Shaping a nanobody against holo-[acyl-carrier-protein] synthase

The target was bacterial holo-[acyl-carrier-protein] synthase, the enzyme that attaches a phosphopantetheine arm to acyl carrier protein. The site was a mostly helical surface, bordered by a strand and a loop, where arginines lay among hydrophobic side chains.

Target sequence: MILGIGVDLIDVRRIEGIIFRWQHRFLKRIFTEKEIHHCNNKKNPAQRFATRFAAKHAFAKALFPKGADGIHFQHIEIDQRDERPSVNLWGKVKERADAFGVKNIHLMVSHDGDYAVANVVLEG

Starting nanobody: EVQLVESGGGLVQPGGSLRLSCAASGFTSGFYVISWVRQAPGKGLEWIGRIDDDGDTEYNPSLKSLVTISRDNSKNTLYLQMNSLRAEDTATYYCAREDLLRLGRLYWGQGTTVTVSS

A model of the two together, with the target as the first chain:
């Protein structure tokens, strides 16, 4: 049973600009240390950050379609070590997903030129 | 929708002190930075300082000894305390909120006017 769907489209240049202006302050609030380390070790870090940012937003839209206060993006970790990217959850985000009966999180990301897109399907 | 409202401006004598307020409403993001900015008559914008949602502050070095930015989370209100006011502090004072979850989307208040005069 599909419990929620979310999509987010990001202009990589916009997140690149935010990272340039706010650097560490932005990155630490949005991304886990694992994500920051992984993205910074790639040839195009801004693109890698953009796909994860889009994924976190897509996930948040799927879980909270009417919006919610105080979503902690560090508690939504995108793990790209598998054949498909997967999502690790902690804290109140995990509690909400469990309470909604989420059993599977389907995540797909793509990029082309200056754009990154993420799609999330929550399955119960 | 979202709204920022400055208040507390008015006439104050040289050497006096004044506290400005910035009340925020309608915002759902918990990841933001709010700045105080002023504009004296006939001049450009001057950045005063900022405070983030964690309470960390940063100030314009030329104003650092004269101003303090603080926040009351229970009221969703930001304050600018100004001391030892001089005629050159006469300006319209604005708060501006940058939503970092929306990649820096910026919202402005309407401003409050401070006049420092005998």
């Amino acid at each position: 049973m599909i419990l929620g769907i979310g999509v987010d489209l990001i202009d990589v240049r916009r997140i690149e600009g935010i990272i340039f202006r706010w650097q560490h302050r932005f990155l630490k609030r949005i991304f886990t240390e694992k994500e920051i380390h992984h993205c910074n070790n790639k040839k195009n870090p801004a693109q890698r950050f953009a796909t994860r940012f889009a994924a976190k937003h897509a996930f948040a839209k799927a879980l909270f379609p009417k919006g919610a206060d105080g979503i902690h993006f560090q508690h939504i970790e995108i793990d790209q070590r598998d054949e498909r990217p997967s999502v690790n959850l902690w804290g109140k985000v995990k509690e909400r997903a469990d309470a909604f009966g989420v059993k599977n999180i389907h995540l797909m990301v793509s990029h082309d030129g200056d754009y990154a897109v993420a799609n999330v399907v929550l399955e119960g | 929708e979202v709204q920022l409202v400055e208040s507390g401006g008015g006439l104050v004598q040289p050497g006096g002190s004044l506290r400005l307020s910035c009340a925020a409403s309608g915002f759902t993001s918990g990841f933001y930075v709010i700045s105080w900015v002023r504009q004296a008559p006939g001049k450009g914008l001057e950045w005063i300082g900022r405070i983030d949602d964690d309470g960390d502050t940063e100030y314009n070095p030329s104003l650092k000894s004269l101003v303090t930015i603080s926040r009351d989370n229970s009221k969703n209100t930001l304050y600018l305390q100004m001391n030892s006011l001089r005629a050159e502090d006469t300006a319209t004072y604005y708060c501006a909120r940058e939503d970092l979850l929306r990649l820096g989307r910026l919202y402005w208040g309407q401003g409050t006017t401070v006049t420092v005069s005998s």

All structures and outcomes here were computed from models of the complex, not measured. Numbering is sequential along each chain, and edited positions always belong to the binder. Each step was compared with the best design so far, called the reference, and its edits were carried forward only if it came out ahead.

Step 1 changed T to Y at position 28 in CDR1 and L to V at position 100 in CDR3. The threonine had grazed the target loop around D69, and the leucine had rested on target W22. The variant was predicted to bind more weakly. It had no reliable pose, so contacts could not explain the loss, though valine may have been too short.

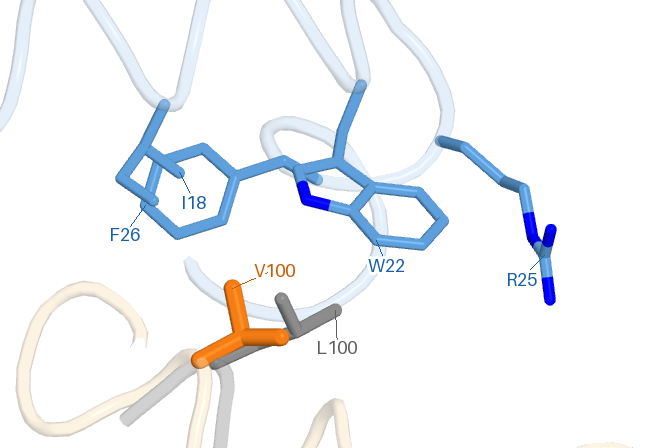
L to V at position 100 near target W22 and F26, with the old side chain gray, the new one orange and target residues blue. Dashes in these pictures mark polar contacts in a single prediction; only those that persist from model to model count as bonds in the text.

Step 2 changed V to I at position 33, E to I at position 98 and L to E at position 101. Binder V33 had touched target W22, E98 had bonded to target R21 and W22, and L101 had met target H57 and F73. This combination came out behind in the prediction. Its placement was uncertain, leaving the cause open.

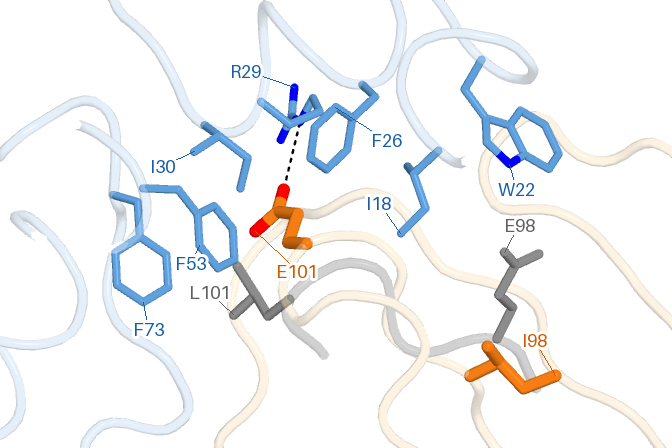
L to E at position 101 and E to I at position 98, near target W22, R29 and F73.

Step 3 again changed V to I at position 33, beside target W22, and L to E at position 101, beside target H57 and F73. It also changed S to F at position 29, which had no lasting contact. The modelled interface improved, and this design became the reference. Binder E101 kept the leucine's contacts, reached target I30 and formed a salt bridge with target R29. Binder I33 stayed on the tryptophan, F29 found no steady partner, and T28 gained hydrogen bonds to target D69. Glutamate plausibly suited a hydrophobic patch edged by arginine, but step 2 showed that it did not guarantee a gain.

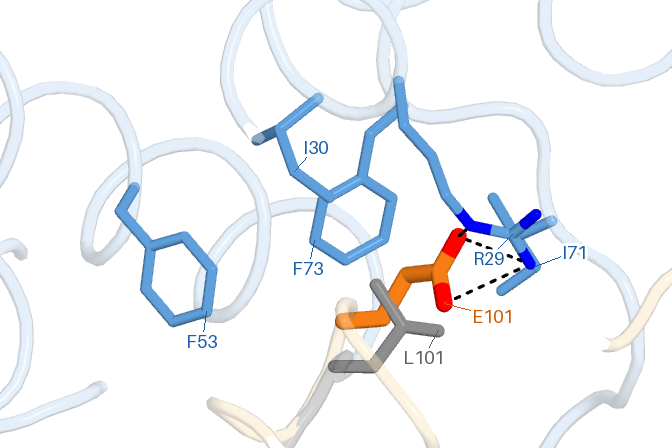
L to E at position 101, with target R29, I30 and F73.

Step 4 changed F to K at position 27, D to R at position 52 in CDR2 and L to F at position 103 in CDR3. The phenylalanine had brushed target D69, the aspartate had paired with target R25, and the leucine had nestled among target R14, I18, F26 and F53. A large predicted loss followed. No dependable pose emerged, but repulsion between arginines or crowding by the new ring could have contributed.

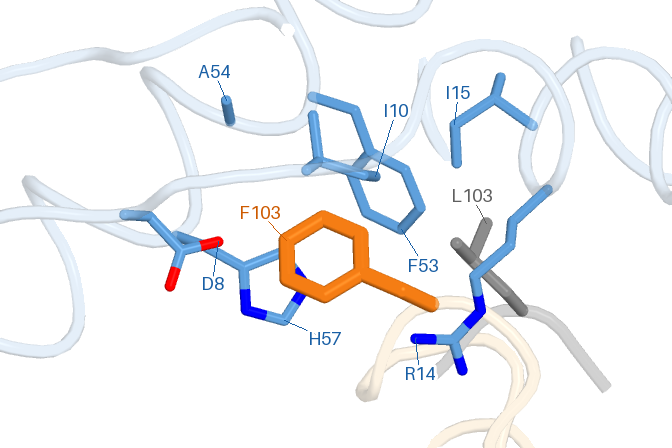
L to F at position 103, with target I10, R14, I15 and F53.

Step 5 changed E to I at position 98 and R to E at position 102, both in CDR3. The glutamate had formed a salt bridge with target R21 and a hydrogen bond with target W22, while the arginine had skimmed target R14. The variant was predicted to bind more tightly and became the reference. Binder I98 lay against the tryptophan without either polar bond, and E102 only grazed target R14 and H57. Removing a positive charge near an arginine-rich surface may have helped, although neither edit was isolated. All the edits of step 2 were now present, which suggests that their effect depended on context.

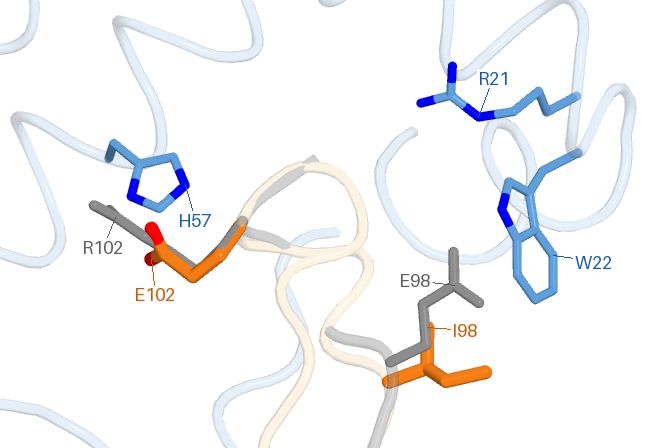
E to I at position 98 and R to E at position 102, with target R21, W22 and H57.

Step 6 changed F to G at position 31 and Y to E at position 32 in CDR1. The phenylalanine had covered target R29, G70, I71 and H72, and the tyrosine had hydrogen-bonded to target D69. The modelled interface deteriorated sharply. Glycine kept only a backbone bond to target R29. Binder E32 paired with that arginine, but binder D53 lost its own bridge to it, and T28 lost its bonds to target D69. The new bridge apparently could not replace the hold on the target loop.

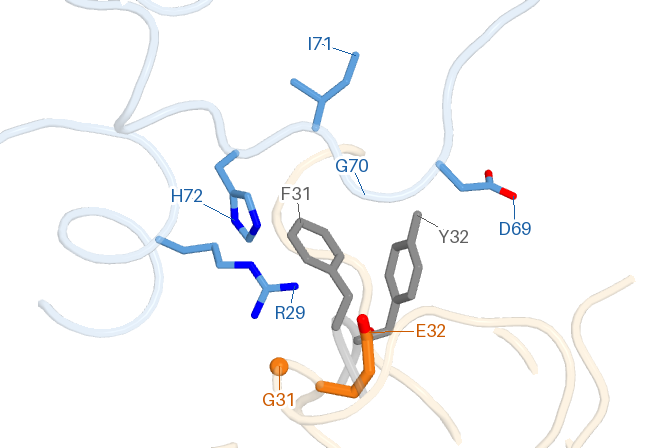
F to G at position 31 and Y to E at position 32, with target R29, D69 and H72.

Step 7 changed Y to E at position 32 and G to A at position 104, replacing a partner of target D69 and a glycine close to target I18. It came out far behind in the prediction. Both new side chains made only glancing contact, and binder T28 again lost its hydrogen bonds. A glutamate near the acidic target D69 may have unsettled CDR1 in both steps.

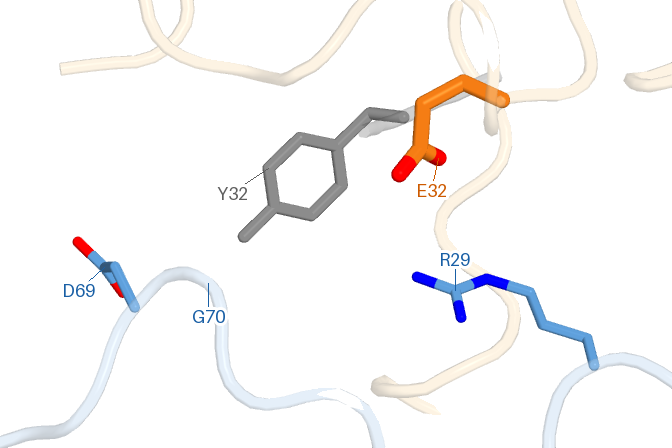
Y to E at position 32, with target R29, D69 and G70.

Step 8 changed F to S at position 31, R to K at position 97 and L to W at position 103. The phenylalanine had covered target R29 and the loop, the arginine had grazed target D69, and the leucine had sat among target I10, R14, I15, I18, F26 and F53. The result was a much poorer predicted binder. Serine retained only the backbone bond, lysine remained peripheral, and tryptophan missed target F26. Lost packing at 31 or an awkward fit at 103 could explain it.

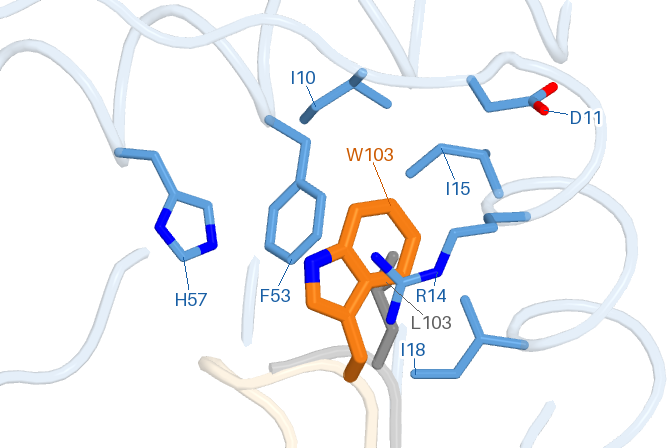
L to W at position 103, with target I10, I15, I18 and F53.

Step 9 changed Y to R at position 32 and R to N at position 97. Both old residues had faced target D69, the tyrosine through a hydrogen bond and the arginine only loosely. The predicted loss was large, and the binder could not be placed reliably. Offering the aspartate a positive charge at 32 was apparently not enough.

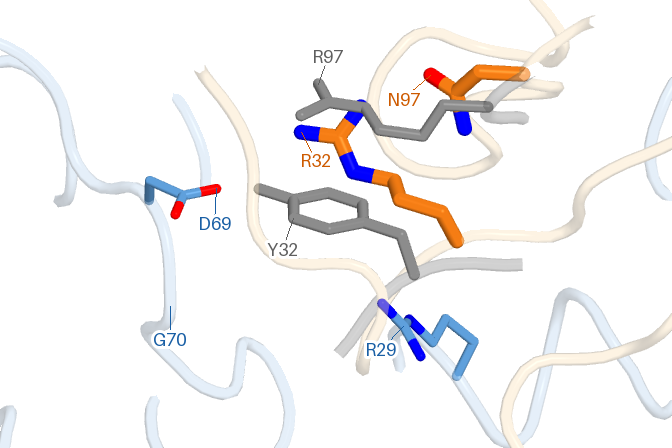
Y to R at position 32 and R to N at position 97, near target R29 and D69.

Step 10 changed I to L at position 98, against target W22, and L to V at position 103, in the pocket around target I15 and F53. The variant was predicted to bind far more weakly. No trustworthy pose was found, but since both edits preserved hydrophobicity, shape or reach probably mattered.

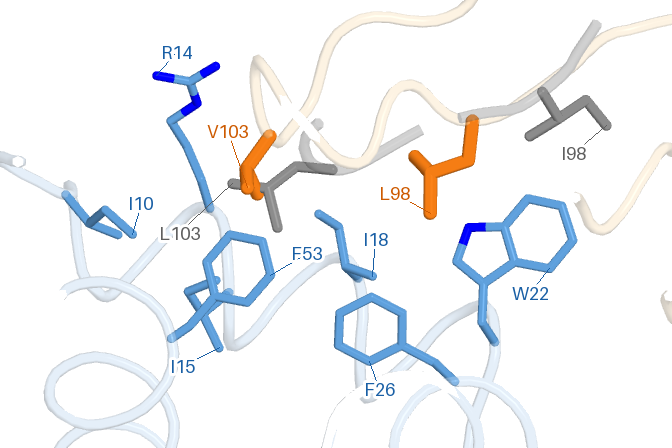
L to V at position 103 and I to L at position 98, near target I15, W22 and F53.

Step 11 changed D to E at position 52, D to K at position 54 and L to K at position 103. Binder D52 had paired with target R25, D54 had brushed it, and L103 had occupied the pocket. The modelled interface deteriorated greatly, leaving no settled pose. Burying a lysine among hydrophobic residues, or placing one near an arginine, would be expected to cost energy.

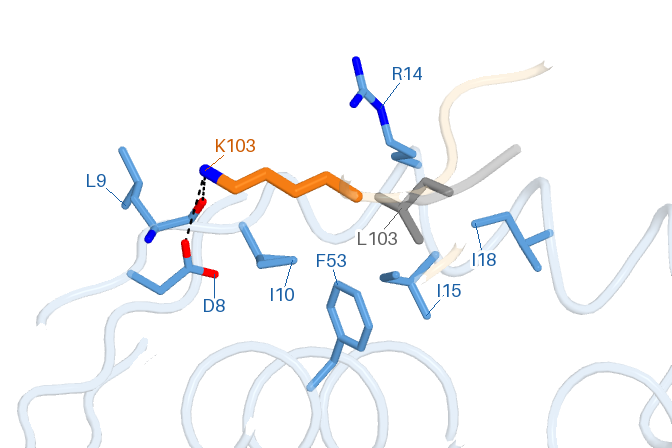
L to K at position 103, with target I10, I15, I18 and F53.

Step 12 changed R to K at position 50, D to N at position 54 and L to G at position 100. The arginine had leaned on target W22, the aspartate had grazed target R25, and the leucine had touched target W22, F26 and R29. This design fell far behind in the prediction. Its pose was unresolved, though glycine would presumably leave a gap where leucine had been.

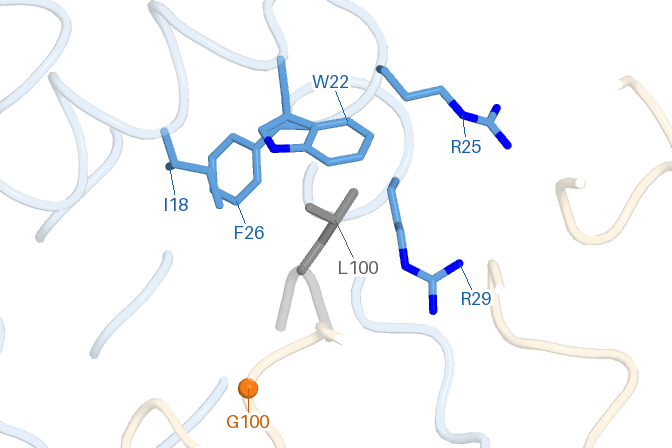
L to G at position 100, laid onto the reference pose near target W22, F26 and R29.

Step 13 changed I to S at position 33 and L to I at position 100, both of which had pressed against target W22. It gave a much poorer predicted binder with no credible placement. A small polar residue and an altered branch point may have spoiled the packing around the tryptophan.

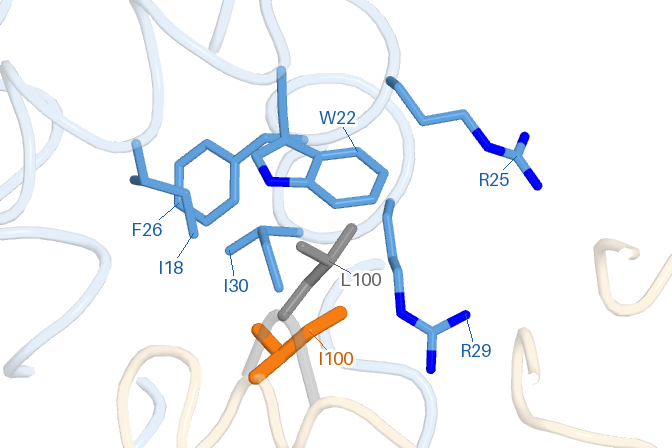
L to I at position 100, laid onto the reference pose near target W22, F26 and R29.

Step 14 changed T to K at position 28, F to Y at position 31 and R to I at position 50. Their target partners had been, respectively, D69, R29 with the loop, and W22. The variant was predicted to bind more weakly. Lysine still bonded to target D69, tyrosine added a hydrogen bond to the backbone of target I71, and isoleucine touched target W22 and R25. Binder I33 and D52 lost packing, but the contacts did not clearly explain the result.

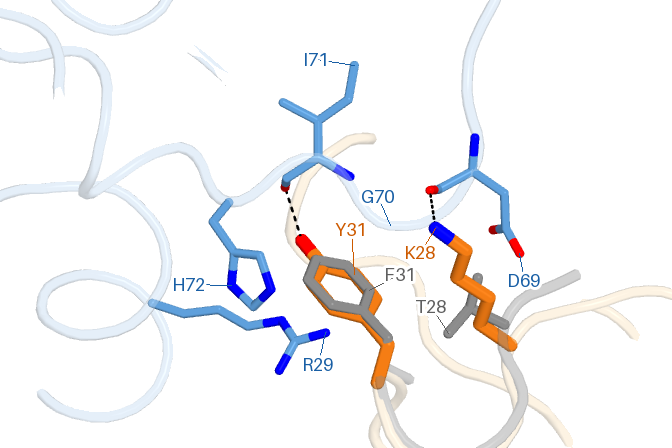
F to Y at position 31 and T to K at position 28, with target R29, D69 and I71.

Step 15 changed I to E at position 98, L to F at position 100 and E to F at position 101. The first two had rested on target W22, and the glutamate had bridged to target R29. A large predicted loss resulted. Binder E98 regained its polar bonds and F100 spread to target I18 and R25, but F101 lacked both the salt bridge and the backbone bond to target H57. Broader packing seemingly did not compensate.

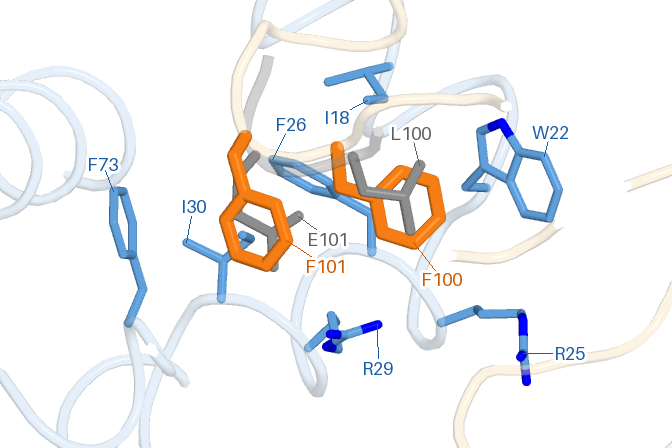
L to F at position 100 and E to F at position 101, with target W22, R29 and F73.

Step 16 changed L to F at position 100, beside target W22, F26 and R29, and E to L at position 101, the charged partner of that arginine. The modelled interface deteriorated markedly. The ring again made broad contact, but binder L101 touched only target F73, and binder I33 shifted from target W22 to R25. Either the missing charge or the bulkier ring could have been responsible.

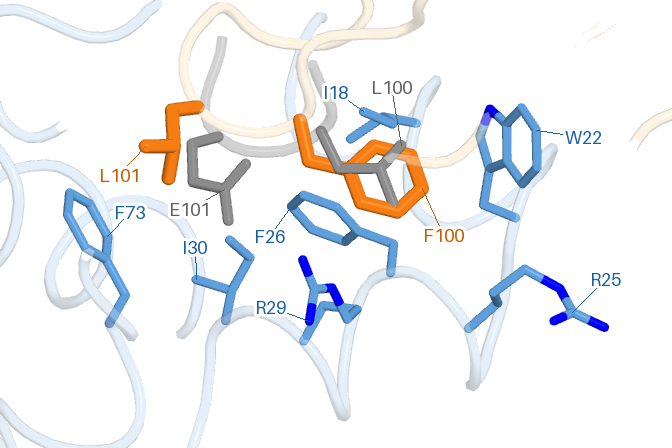
L to F at position 100 and E to L at position 101, with target W22, R29 and F73.

Step 17 repeated L to F at position 100 and E to L at position 101, both neighbours of target R29, and added E to G at position 102, which had skimmed target R14 and H57. It came out far behind in the prediction. There was no reliable pose to interpret, though glycine may also have loosened CDR3.

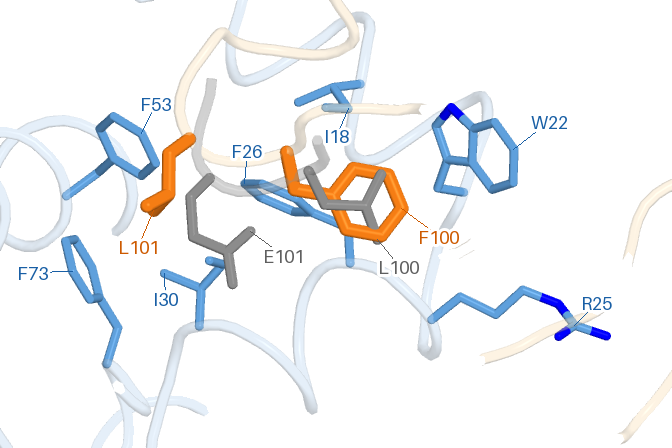
L to F at position 100 and E to L at position 101, near target W22, I30 and F73.

Step 18 changed T to R at position 28, D to I at position 52 and E to V at position 101. The threonine had hydrogen-bonded to target D69, and the acids had paired with target R25 and R29. Predicted binding was much weaker, and the pose was uncertain. Removing both acids from a positively charged site was a plausible cause.

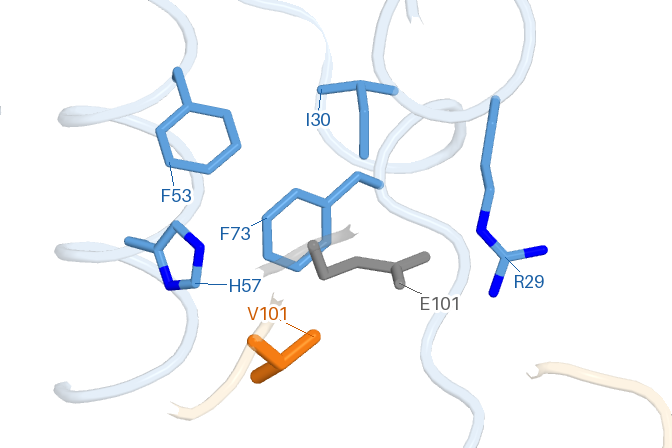
E to V at position 101, laid onto the reference pose near target R29, I30 and F73.

The best design was therefore that of step 5, a far better predicted binder than the start, with a confidently modelled interface. It carried F29, I33 and E101 from step 3, together with I98 and E102.

Final sequence: EVQLVESGGGLVQPGGSLRLSCAASGFTFGFYIISWVRQAPGKGLEWIGRIDDDGDTEYNPSLKSLVTISRDNSKNTLYLQMNSLRAEDTATYYCARIDLEELGRLYWGQGTTVTVSS

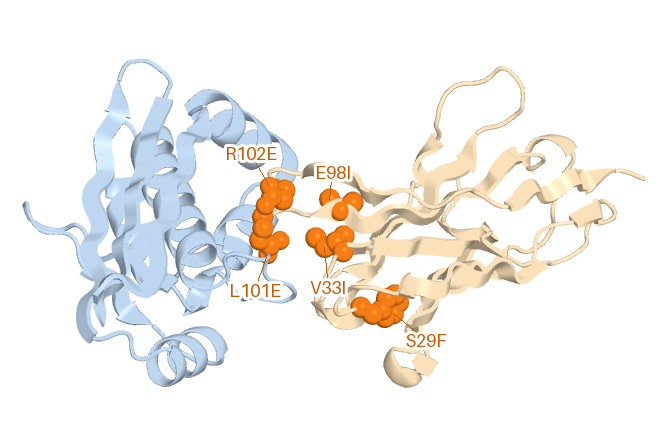
The final complex, with the target pale blue, the binder pale orange and side chains that differ from the start as orange spheres.

For this target, the predictions favored medium-sized hydrophobic side chains supported by well-placed acids. In CDR3, that meant leucine at 103 in the pocket around target I15 and F53, leucine at 100 and isoleucine at 98 against target W22, and glutamate at 101 beside target R29. Binder I33 and R50 also flanked the tryptophan, while D52 and D53 paired with target R25 and R29. In CDR1, binder T28 and Y32 hydrogen-bonded to target D69, and the F31 ring covered the adjoining loop.

The predictions disfavored designs that resized or reshaped the leucines at 100 and 103, removed the ring at 31, put a charge at 32, or gave up the acids at 52 and 101. Because the edits always came in groups, these preferences are inferences from combinations.